The target is a CSD domain-containing protein from Mimiviridae sp. ChoanoV1, and the sequence shown may be a single domain of it.

Target sequence: MNTKMENQMNTDIENQILNTVNMTMLSGHHTGQVKWFNRRRGYGFIRILKSEDTTDNTYIGKDVFVHQSHITPKQSTYRTLEDNEYVEFGLSLDEKNTTQAINVTGIMNGTLLCDAHVERQKYLSNKEQDEVEVPQ

Starting binder sequence: SLIAEIRAKIAAVENKQGILRIMSRLIKASGEKATEKERDYYNATARALGRDQRELAALLAQLQ

Predicted starting complex, target first:
């Protein structure tokens, strides 16, 4: 009997149910500043600074949890944020009525600082290829 | 208004209680690997929650 395959199928079904029932997307488009982000463990908190397209005006000043799985870089393969980085995002409720940030991007659906790091490394790599010899 | 102030303070209390619940789990799971920044955030949030709870009590007393 394929216990691993059966467990994987059950997990997939549970994830579908949780995403449909427990992950309720909230209206609103929010801007915030990353309070801190633990890059090794992949989570942190964002302070909400501005909220649009919502009737709930109690968001501003709240801190919201963010997991790396909800960060959407444009280029970077690492889903990470930097302390004090400004971001835009939506909100969802999980099964425990905990609000989480989703679809986290840079300002105006733009790049994140991790994207800029990728571009900087590409530039530095090309520059080192072009550099002249080191003096003896 | 007083009612609006009470509603806002309740929301602030609930937000901070949620943060502390999440952070308590994360710090416990991390053990000695929990960073100073994470512990500082927990402690600062706990202090702010205490302030919010006292302010809420004061606002509720104004309804009497």
């Amino acid at each position: 009997m394929n216990t691993k395959m059966e467990n994987q199928m059950n997990t997939d079904i549970e994830n579908q149910i949780l995403n449909t029932v427990n992950m309720t997307m909230l209206s609103g488009h929010h801007t915030g500043q990353v309070k801190w982000f633990n890059r090794r463990r992949g989570y942190g908190f964002i302070r909400i600074l501005k909220s649009e397209d919502t009737t709930d005006n109690t968001y501003i000043g709240k801190d919201v949890f963010v997991h790396q799985s909800h960060i959407t870089p444009k280029q970077s393969t690492y889903r990470t944020l930097e302390d004090n980085e400004y971001v835009e995002f939506g909100l969802s409720l999980d099964e425990k009525n905990t609000t989480q940030a989703i679809n986290v991007t840079g300002i105006m659906n733009g790049t994140l600082l991790c994207d800029a790091h990728v571009e900087r490394q590409k530039y530095l790599s090309n520059k080192e290829q072009d550099e002249v010899e080191v003096p003896q | 208004s007083l009612i609006a102030e009470i509603r806002a303070k309740i929301a602030a209390v609930e937000n901070k209680q949620g943060i502390l619940r999440i952070m308590s789990r994360l710090i416990k799971a991390s053990g000695e690997k929990a960073t100073e920044k994470e512990r500082d955030y927990y402690n600062a949030t706990a202090r702010a929650l205490g302030r919010d709870q006292r302010e809420l009590a004061a606002l509720l007393a104004q309804l009497q």

The structures described here are computed models, and whether each change strengthens or weakens binding is likewise a computational prediction that no measurement has confirmed.

The first variant carries two substitutions in the starting design, p.Val13Ile and p.Lys37Glu. Val13, in the binder's first helix, has no steady contact with the target. Lys37, in the second helix, lies against the target's Trp36 and forms a salt bridge with its Asp83. Binding of this binder to the target, given both substitutions, is predicted to drop. Ile13 still finds no steady contact. Glu37 stays against Trp36 but now sits near Asp83 with the same negative charge, and the neighboring Glu38 loses its packing on Trp36. Repulsion at Asp83 is the likely reason, though the pair was not separated.

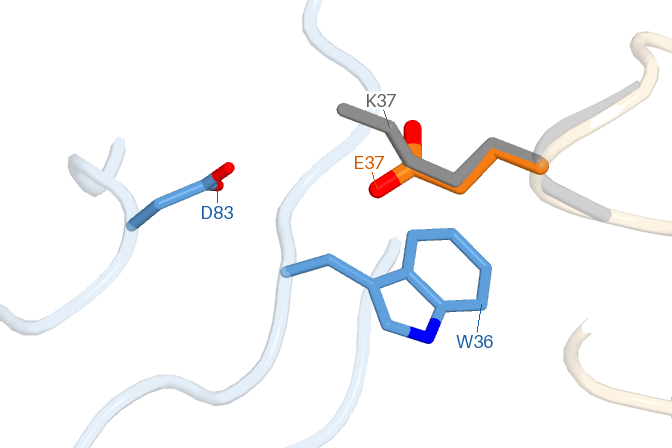
Close-up of p.Lys37Glu, with the old side chain in gray, the new one in orange and the target's Trp36 and Asp83 in blue. The close-ups each come from a single predicted structure, whose polar contacts are dashed; some don't hold up in repeat predictions, and the text doesn't count them.

The next variant returns to the starting design, still the best design so far, and makes one substitution, p.Tyr41Phe. Tyr41, in the second helix, packs on the target's Lys35, Trp36 and Phe45 and hydrogen-bonds to its Asp63. Mutant: p.Tyr41Phe; predicted classification: affinity-reducing. Phe41 keeps all three packing contacts but loses the hydrogen bond, since phenylalanine has no hydroxyl group. That single loss probably accounts for the result.

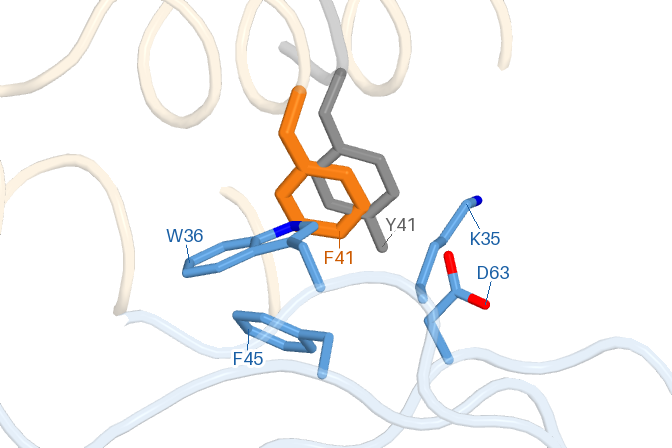
Close-up of p.Tyr41Phe beside the target's Lys35, Trp36, Phe45 and Asp63.

Another variant of the same design combines p.Arg21Glu with p.Tyr41Phe. Arg21, in the first helix, only grazes the target's Thr98; Tyr41 makes the contacts just described. The pair, when placed in the best design so far, is predicted to shift binding to the target unfavorably. Glu21 has no steady contact, and Phe41 again packs on Lys35, Trp36 and Phe45 without reaching Asp63 by a hydrogen bond. The missing hydrogen bond may be enough to explain this, as p.Tyr41Phe alone is also predicted to weaken binding. What Glu21 adds cannot be told.

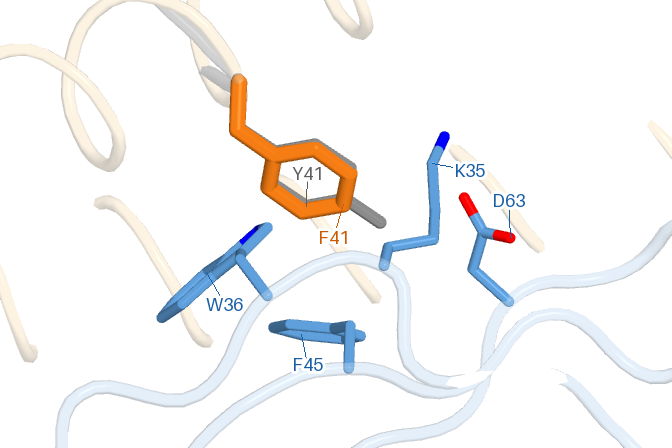
Close-up of p.Tyr41Phe in the variant that also carries p.Arg21Glu, with the target's Lys35, Trp36, Phe45 and Asp63.

Next come p.Ile22Val and p.Glu38Phe, again in the starting design. Ile22, in the first helix, packs on the target's Phe45, Phe65 and Thr98. Glu38, in the second helix, packs on Trp36 and hydrogen-bonds to Asn38 and Tyr43 of the target. Given these two substitutions, binding to the target is predicted to drop steeply. The model settles on no reliable pose, so new contacts cannot be read. Phenylalanine cannot replace glutamate's polar contacts, which may matter more than the slight trimming at position 22, but the two effects are not isolated.

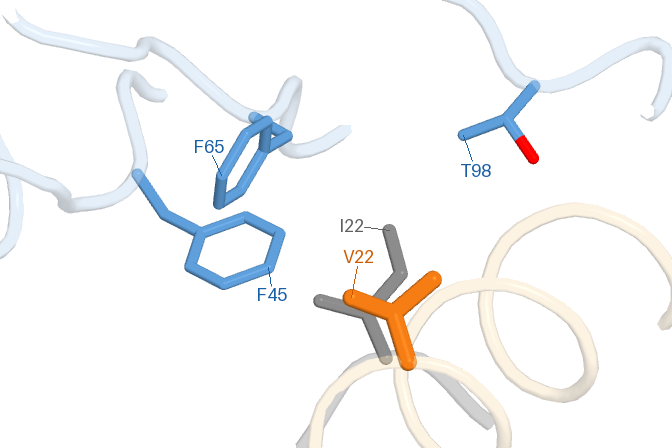
Close-up of p.Ile22Val, laid onto the earlier design's pose, near the target's Phe45, Phe65 and Thr98.

A single substitution follows, p.Arg21Tyr, at the first-helix position where arginine only grazes the target's Thr98. Mutant: p.Arg21Tyr; predicted classification: affinity-reducing. Tyr21 makes only a glancing contact of its own, now with the target's Lys96. The exchange removes a positive charge and adds an aromatic ring, yet neither side chain is well engaged, so the contacts do not really explain the loss.

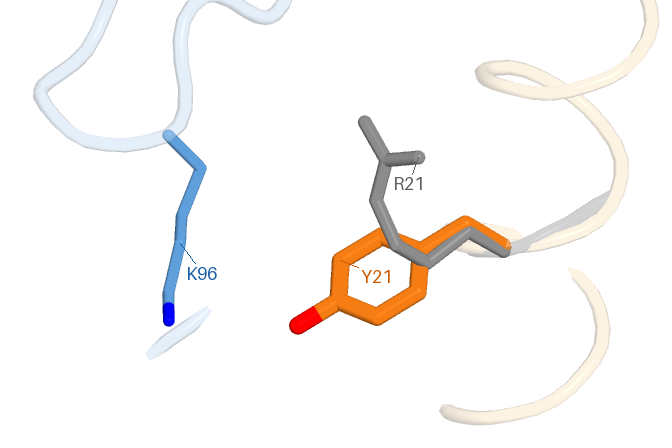
Close-up of p.Arg21Tyr near the target's Lys96.

The following variant pairs p.Leu26Lys with p.Tyr41Leu. Leu26, in the first helix, packs on the target's Tyr43, while Tyr41 packs on Lys35, Trp36 and Phe45 and hydrogen-bonds to Asp63. Placed together in the best design so far, these substitutions are predicted to shift binding to the target strongly and unfavorably. The binder takes up a different pose in which neither Lys26 nor Leu41 has a steady contact. One substitution puts a charge where a greasy side chain sat, and the other removes an aromatic ring and its hydroxyl; either could contribute.

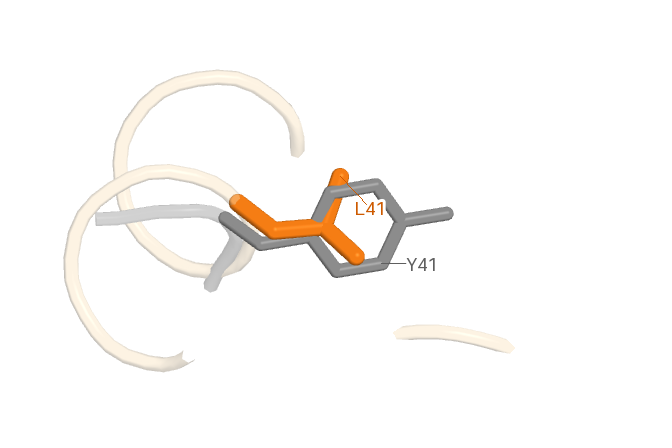
Close-up of p.Tyr41Leu in the new pose, where no target residue lies close enough to be drawn.

Now p.Met23Asp is tried alone. Met23, in the first helix, packs on two aromatic residues of the target, Trp36 and Phe45. Binding of this binder to the target, given p.Met23Asp, is predicted to fall sharply. No dependable pose emerges, so the fate of Asp23 is uncertain. A short, negatively charged side chain is a poor substitute for methionine against aromatic rings, which is the probable cause.

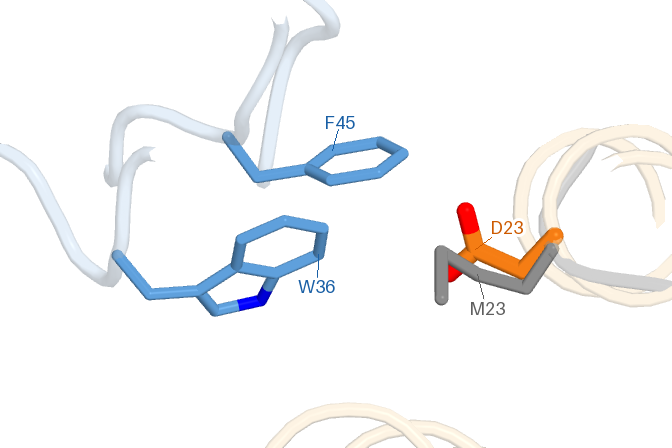
Close-up of p.Met23Asp, laid onto the earlier design's pose, with the target's Trp36 and Phe45.

Position 41 comes up again, this time as the lone substitution p.Tyr41Ile, still in the starting design. The tyrosine's packing on Lys35, Trp36 and Phe45 and its hydrogen bond to Asp63 are at stake. Mutant: p.Tyr41Ile; predicted classification: strongly affinity-reducing. Ile41 still touches Trp36 and Phe45, but the pose shifts. Binder Ile19 loses Asp63 and Met23 loses Trp36. Glu38 gains a salt bridge with the target's Arg41, and Arg25 moves away from the like-charged Lys96, yet these gains do not compensate. Isoleucine lacks both the ring and the hydroxyl, which likely explains the result.

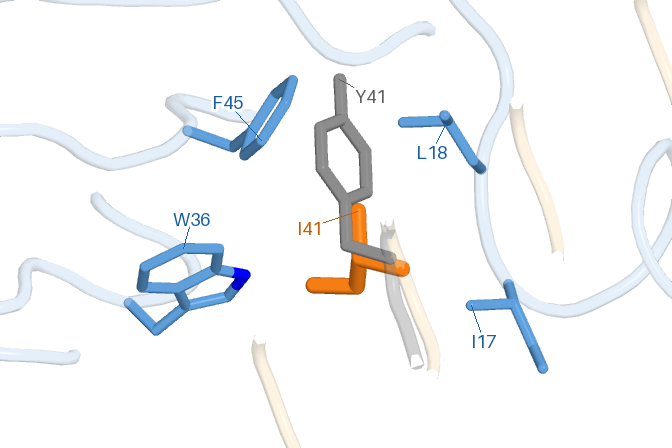
Close-up of p.Tyr41Ile in the shifted pose, mainly beside the target's Trp36 and Phe45, with Ile17 and Leu18 also drawn.

Another variant makes the single substitution p.Met23Phe, replacing the methionine that packs on Trp36 and Phe45. The substitution, when placed in the best design so far, is predicted to shift binding to the target unfavorably. Phe23 packs on Trp36 and Tyr43 instead. Elsewhere, Leu26 gains Phe65, Glu32 a salt bridge with Arg40, and Lys33 a hydrogen bond from its backbone to Arg41, while Glu38 loses its hydrogen bond to Tyr43. The bulkier, stiffer ring may fit this spot less well than methionine, but with so many gains the contacts leave the outcome partly unexplained.

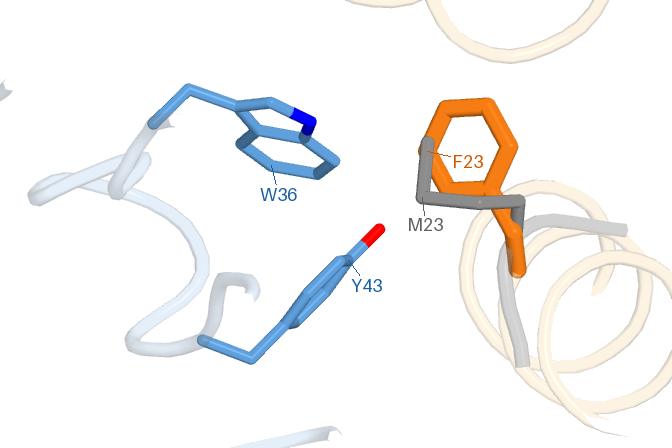
Close-up of p.Met23Phe beside the target's Trp36 and Tyr43.

Two substitutions come next, p.Leu26Ile and p.Thr35Gln. Leu26 packs on the target's Tyr43; Thr35, in the loop between the helices, just brushes Asn38. Given this pair, binding to the target is predicted to drop. Ile26 still packs on Tyr43, Gln35 has no steady contact, and the pose shifts. Isoleucine is as greasy as leucine but differently branched, so shape may be involved. The listed contacts do not settle which substitution is responsible.

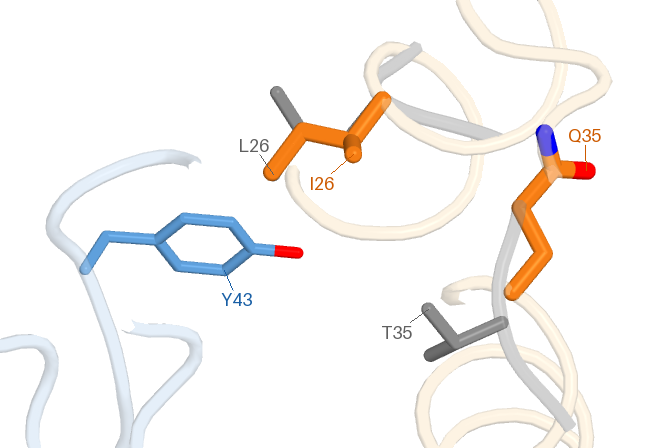
Close-up of p.Leu26Ile and p.Thr35Gln, with the target's Tyr43.

In the next variant, p.Leu26Ala joins p.Glu38Lys. Leu26 supplies packing on Tyr43, and Glu38 packs on Trp36 and hydrogen-bonds to the target's Asn38 and Tyr43. Mutant: p.Leu26Ala with p.Glu38Lys; predicted classification: strongly affinity-reducing. The pose cannot be trusted, so no replacement contacts can be described. Alanine offers much less surface for packing, and lysine reverses the charge at position 38 close to the target's Arg41. Both are plausible faults, and they remain entangled.

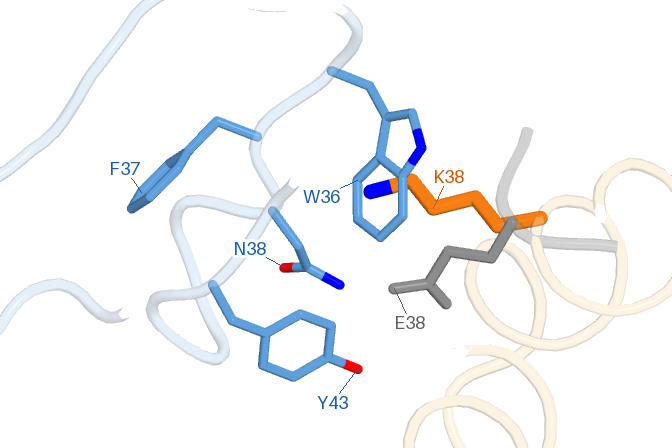
Close-up of p.Glu38Lys, laid onto the earlier design's pose, with the target's Trp36, Phe37, Asn38 and Tyr43.

Attention moves to the loop with one substitution, p.Lys33Pro, in the starting design. Lys33 scarcely contacts the target's Arg41. Placed in the best design so far, p.Lys33Pro is predicted to shift binding to the target favorably. Pro33 makes a hydrogen bond through its backbone to Arg41. Around it, Arg21 gains a hydrogen bond to Thr98, Leu26 packs on Phe65, and Ser30 packs on Arg41. Proline's ring restricts the backbone, which may help hold the loop in place; removing a positive charge near Arg41 may also help. This variant becomes the best design so far, and Pro33 is carried forward.

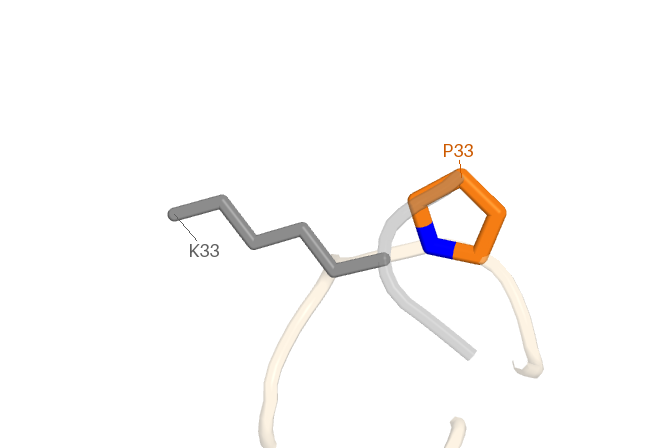
Close-up of p.Lys33Pro in the loop, with no target residue close enough to be drawn.

With Pro33 in place, the next variant adds p.Glu32Asp and p.Tyr41Phe. Glu32, in the loop, barely meets the target's Arg41; Tyr41 still packs on Lys35, Trp36 and Phe45 and hydrogen-bonds to Asp63. Binding of this binder to the target, given both substitutions, is predicted to rise. Asp32 packs on and forms a salt bridge with Arg40, and its backbone hydrogen-bonds to Arg41. Phe41 loses the hydrogen bond but packs on Asp63 as well as its earlier partners.

Elsewhere, Glu14 gains a hydrogen bond to Asn97, the Asn15 side chain switches its hydrogen bond from the backbone of Asp63 to that of Thr99, and Met23 adds Tyr43. Asn15 leaves Lys62, and Ile19 leaves Asp63. The new charge pairing at Arg40 is a likely contributor, especially as p.Tyr41Phe alone looked unfavorable in the starting design, but the pair is not separated here. Both substitutions are kept, giving a new best design so far.

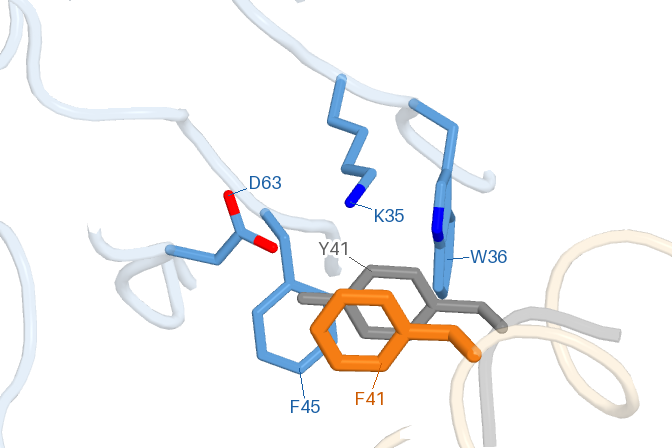
Close-up of p.Tyr41Phe in the Pro33 design, with the target's Lys35, Trp36, Phe45 and Asp63.

The new phenylalanine is now replaced by p.Phe41Pro. Phe41 packs on Lys35, Trp36, Phe45 and Asp63. Mutant: p.Phe41Pro; predicted classification: strongly affinity-reducing. Pro41 keeps only Trp36, and Met23 loses its own contact with that residue. Asn15 gains a hydrogen bond to Thr99, and Ile19 packs on Phe65 and Thr98, without making up the difference. Proline is smaller, not aromatic, and tends to disrupt helices, so it is probably ill suited to this place in the second helix.

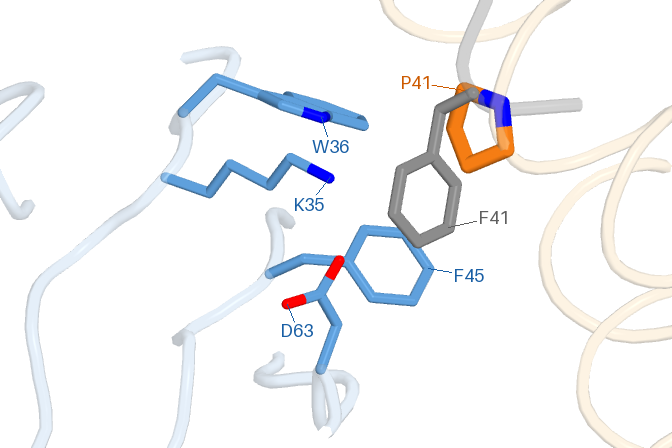
Close-up of p.Phe41Pro with the target's Lys35, Trp36, Phe45 and Asp63.

The next variant goes back to Phe41 and introduces p.Met23Arg and p.Lys37Gln. Met23 now packs on Trp36, Tyr43 and Phe45; Lys37 packs on Trp36 and pairs with Asp83. Together, when placed in the best design so far, they are predicted to shift binding to the target very unfavorably. No trustworthy pose results. Arginine brings charge into a greasy, aromatic contact, and glutamine cannot form lysine's salt bridge. Either change may hurt, and their shares are unknown.

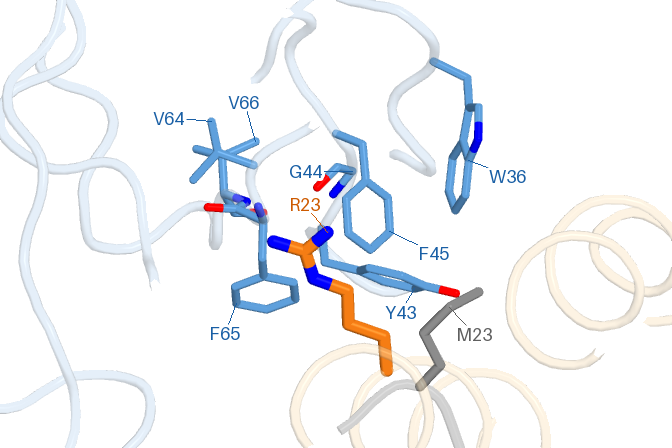
Close-up of p.Met23Arg, laid onto the earlier design's pose, mainly near the target's Trp36, Tyr43, Phe45 and Phe65, with Gly44, Val64 and Val66 also drawn.

Two first-helix substitutions follow, p.Asn15Thr and p.Gly18Asn. The Asn15 side chain hydrogen-bonds to the backbone of the target's Thr99, and Gly18 lightly touches Thr98. Given these substitutions, binding to the target is predicted to drop. The pose shifts: Thr15 packs on Tyr59 and Lys62, Asn18 packs on Thr98, and Glu14 loses its hydrogen bond to Asn97. The new packing seems not to repay the lost polar contacts, though the bulk added at position 18 could also be to blame.

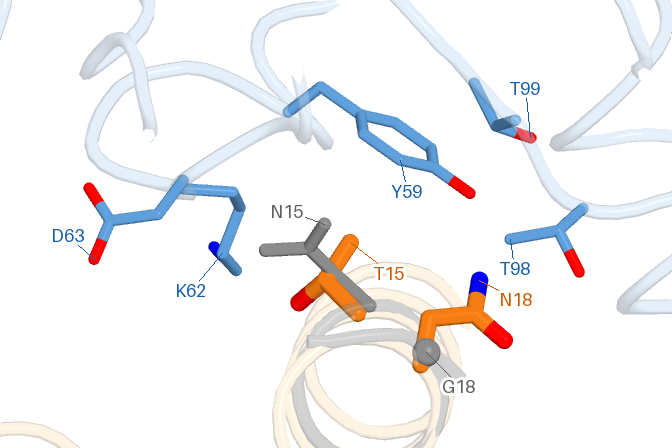
Close-up of p.Asn15Thr and p.Gly18Asn, with the target's Tyr59, Lys62, Asp63, Thr98 and Thr99.

The same helix then receives p.Ile19Asp and p.Arg21Lys. Ile19 packs on the target's Phe45, and Arg21 packs on Lys96. Mutant: p.Ile19Asp with p.Arg21Lys; predicted classification: strongly affinity-reducing. The model gives no pose firm enough to read. Aspartate puts a charge where a greasy side chain met an aromatic ring, probably the more disruptive change, since lysine at least keeps arginine's positive charge. The pairing leaves that unproven.

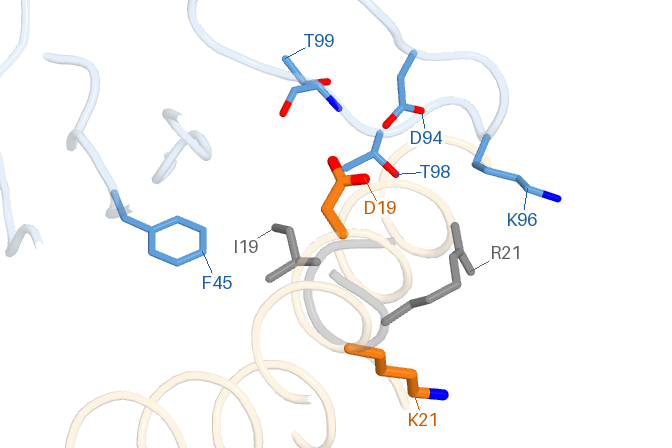
Close-up of p.Ile19Asp and p.Arg21Lys, laid onto the earlier design's pose, with the target's Phe45, Asp94, Lys96, Thr98 and Thr99.

Another variant carries p.Ile27Lys and p.Glu38Tyr. Ile27, in the first helix, packs on the target's Arg41. Glu38 now packs on Trp36, Arg41 and Tyr43, hydrogen-bonds to Asn38 and Tyr43, and forms a salt bridge with Arg41. This pair, when placed in the best design so far, is predicted to shift binding to the target strongly in the unfavorable direction. Again the pose is too uncertain to assign contacts. Lys27 would bring positive charge toward Arg41 just as Tyr38 removes the negative charge that pairs with it, a plausible double cost.

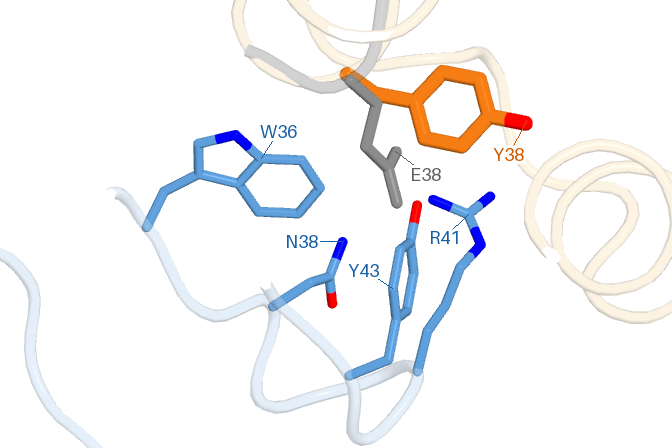
Close-up of p.Glu38Tyr in the variant with p.Ile27Lys, laid onto the earlier design's pose, with the target's Trp36, Asn38, Arg41 and Tyr43.

A related variant keeps p.Glu38Tyr but pairs it with p.Ile27Gln. The old contacts are the same: Ile27 against Arg41, and Glu38 with its packing, hydrogen bonds and salt bridge. Binding of this binder to the target, given these substitutions, is predicted to fall a long way. No reliable pose appears here either. Gln27 carries no charge, so repulsion from position 27 is not needed for a large loss. Losing the glutamate's charge is a shared and likely factor, though p.Glu38Tyr is never tested alone.

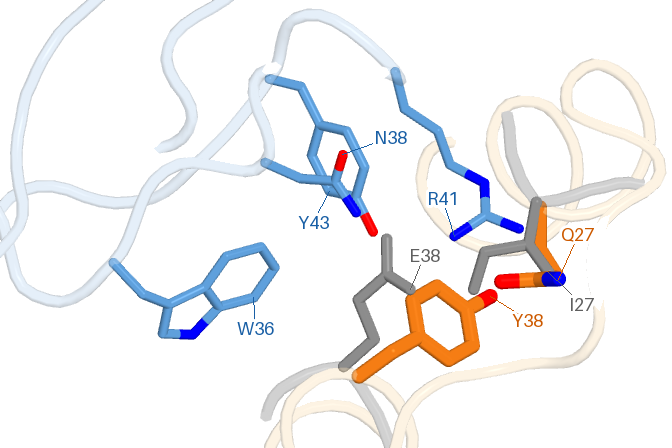
Close-up of p.Ile27Gln and p.Glu38Tyr, laid onto the earlier design's pose, with the target's Trp36, Asn38, Arg41 and Tyr43.

The overall best is therefore the design carrying p.Lys33Pro, p.Glu32Asp and p.Tyr41Phe, which is predicted to bind far better than the starting design.

Final binder sequence: SLIAEIRAKIAAVENKQGILRIMSRLIKASGDPATEKERDFYNATARALGRDQRELAALLAQLQ

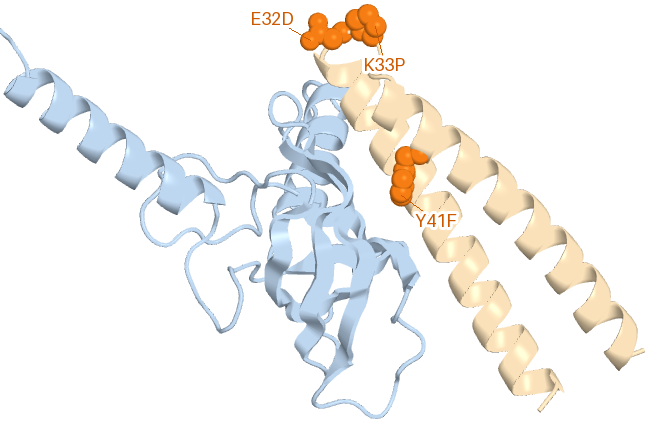
The whole final complex, with the target in pale blue, the binder in pale orange and the side chains that differ from the start as orange spheres.

The predictions favor a binder that covers this target's aromatic patch and also answers its charges. Binder positions 19, 22, 23 and 26 in the first helix meet Phe45, Phe65, Trp36 and Tyr43, and they call for greasy side chains. Methionine is the best residue tried at 23: phenylalanine is predicted to be worse and aspartate much worse. The evidence at 19, 22 and 26 comes only from paired substitutions, so the advice to keep isoleucine, isoleucine and leucine there is more tentative.

Position 41 in the second helix wants an aromatic ring. Tyrosine is favored over phenylalanine in the starting design, yet phenylalanine sits in the best design, alongside Asp32 and Pro33. Isoleucine and proline are both predicted to be much worse there.

Charge needs matching. Lysine at 37 suits Asp83, and glutamate at 38 suits Arg41 and its polar neighbors; every replacement at either position is unfavorable, though always in company. In the loop, proline at 33 is favored on its own, while aspartate at 32, facing Arg40, is promising but untested alone. Asparagine at 15 offers a useful polar contact with the target's backbone, and arginine at 21 is best left alone.

What to avoid follows from this: charged side chains against the aromatic patch, like charges facing Asp83 or Arg41, and proline within the second helix at position 41.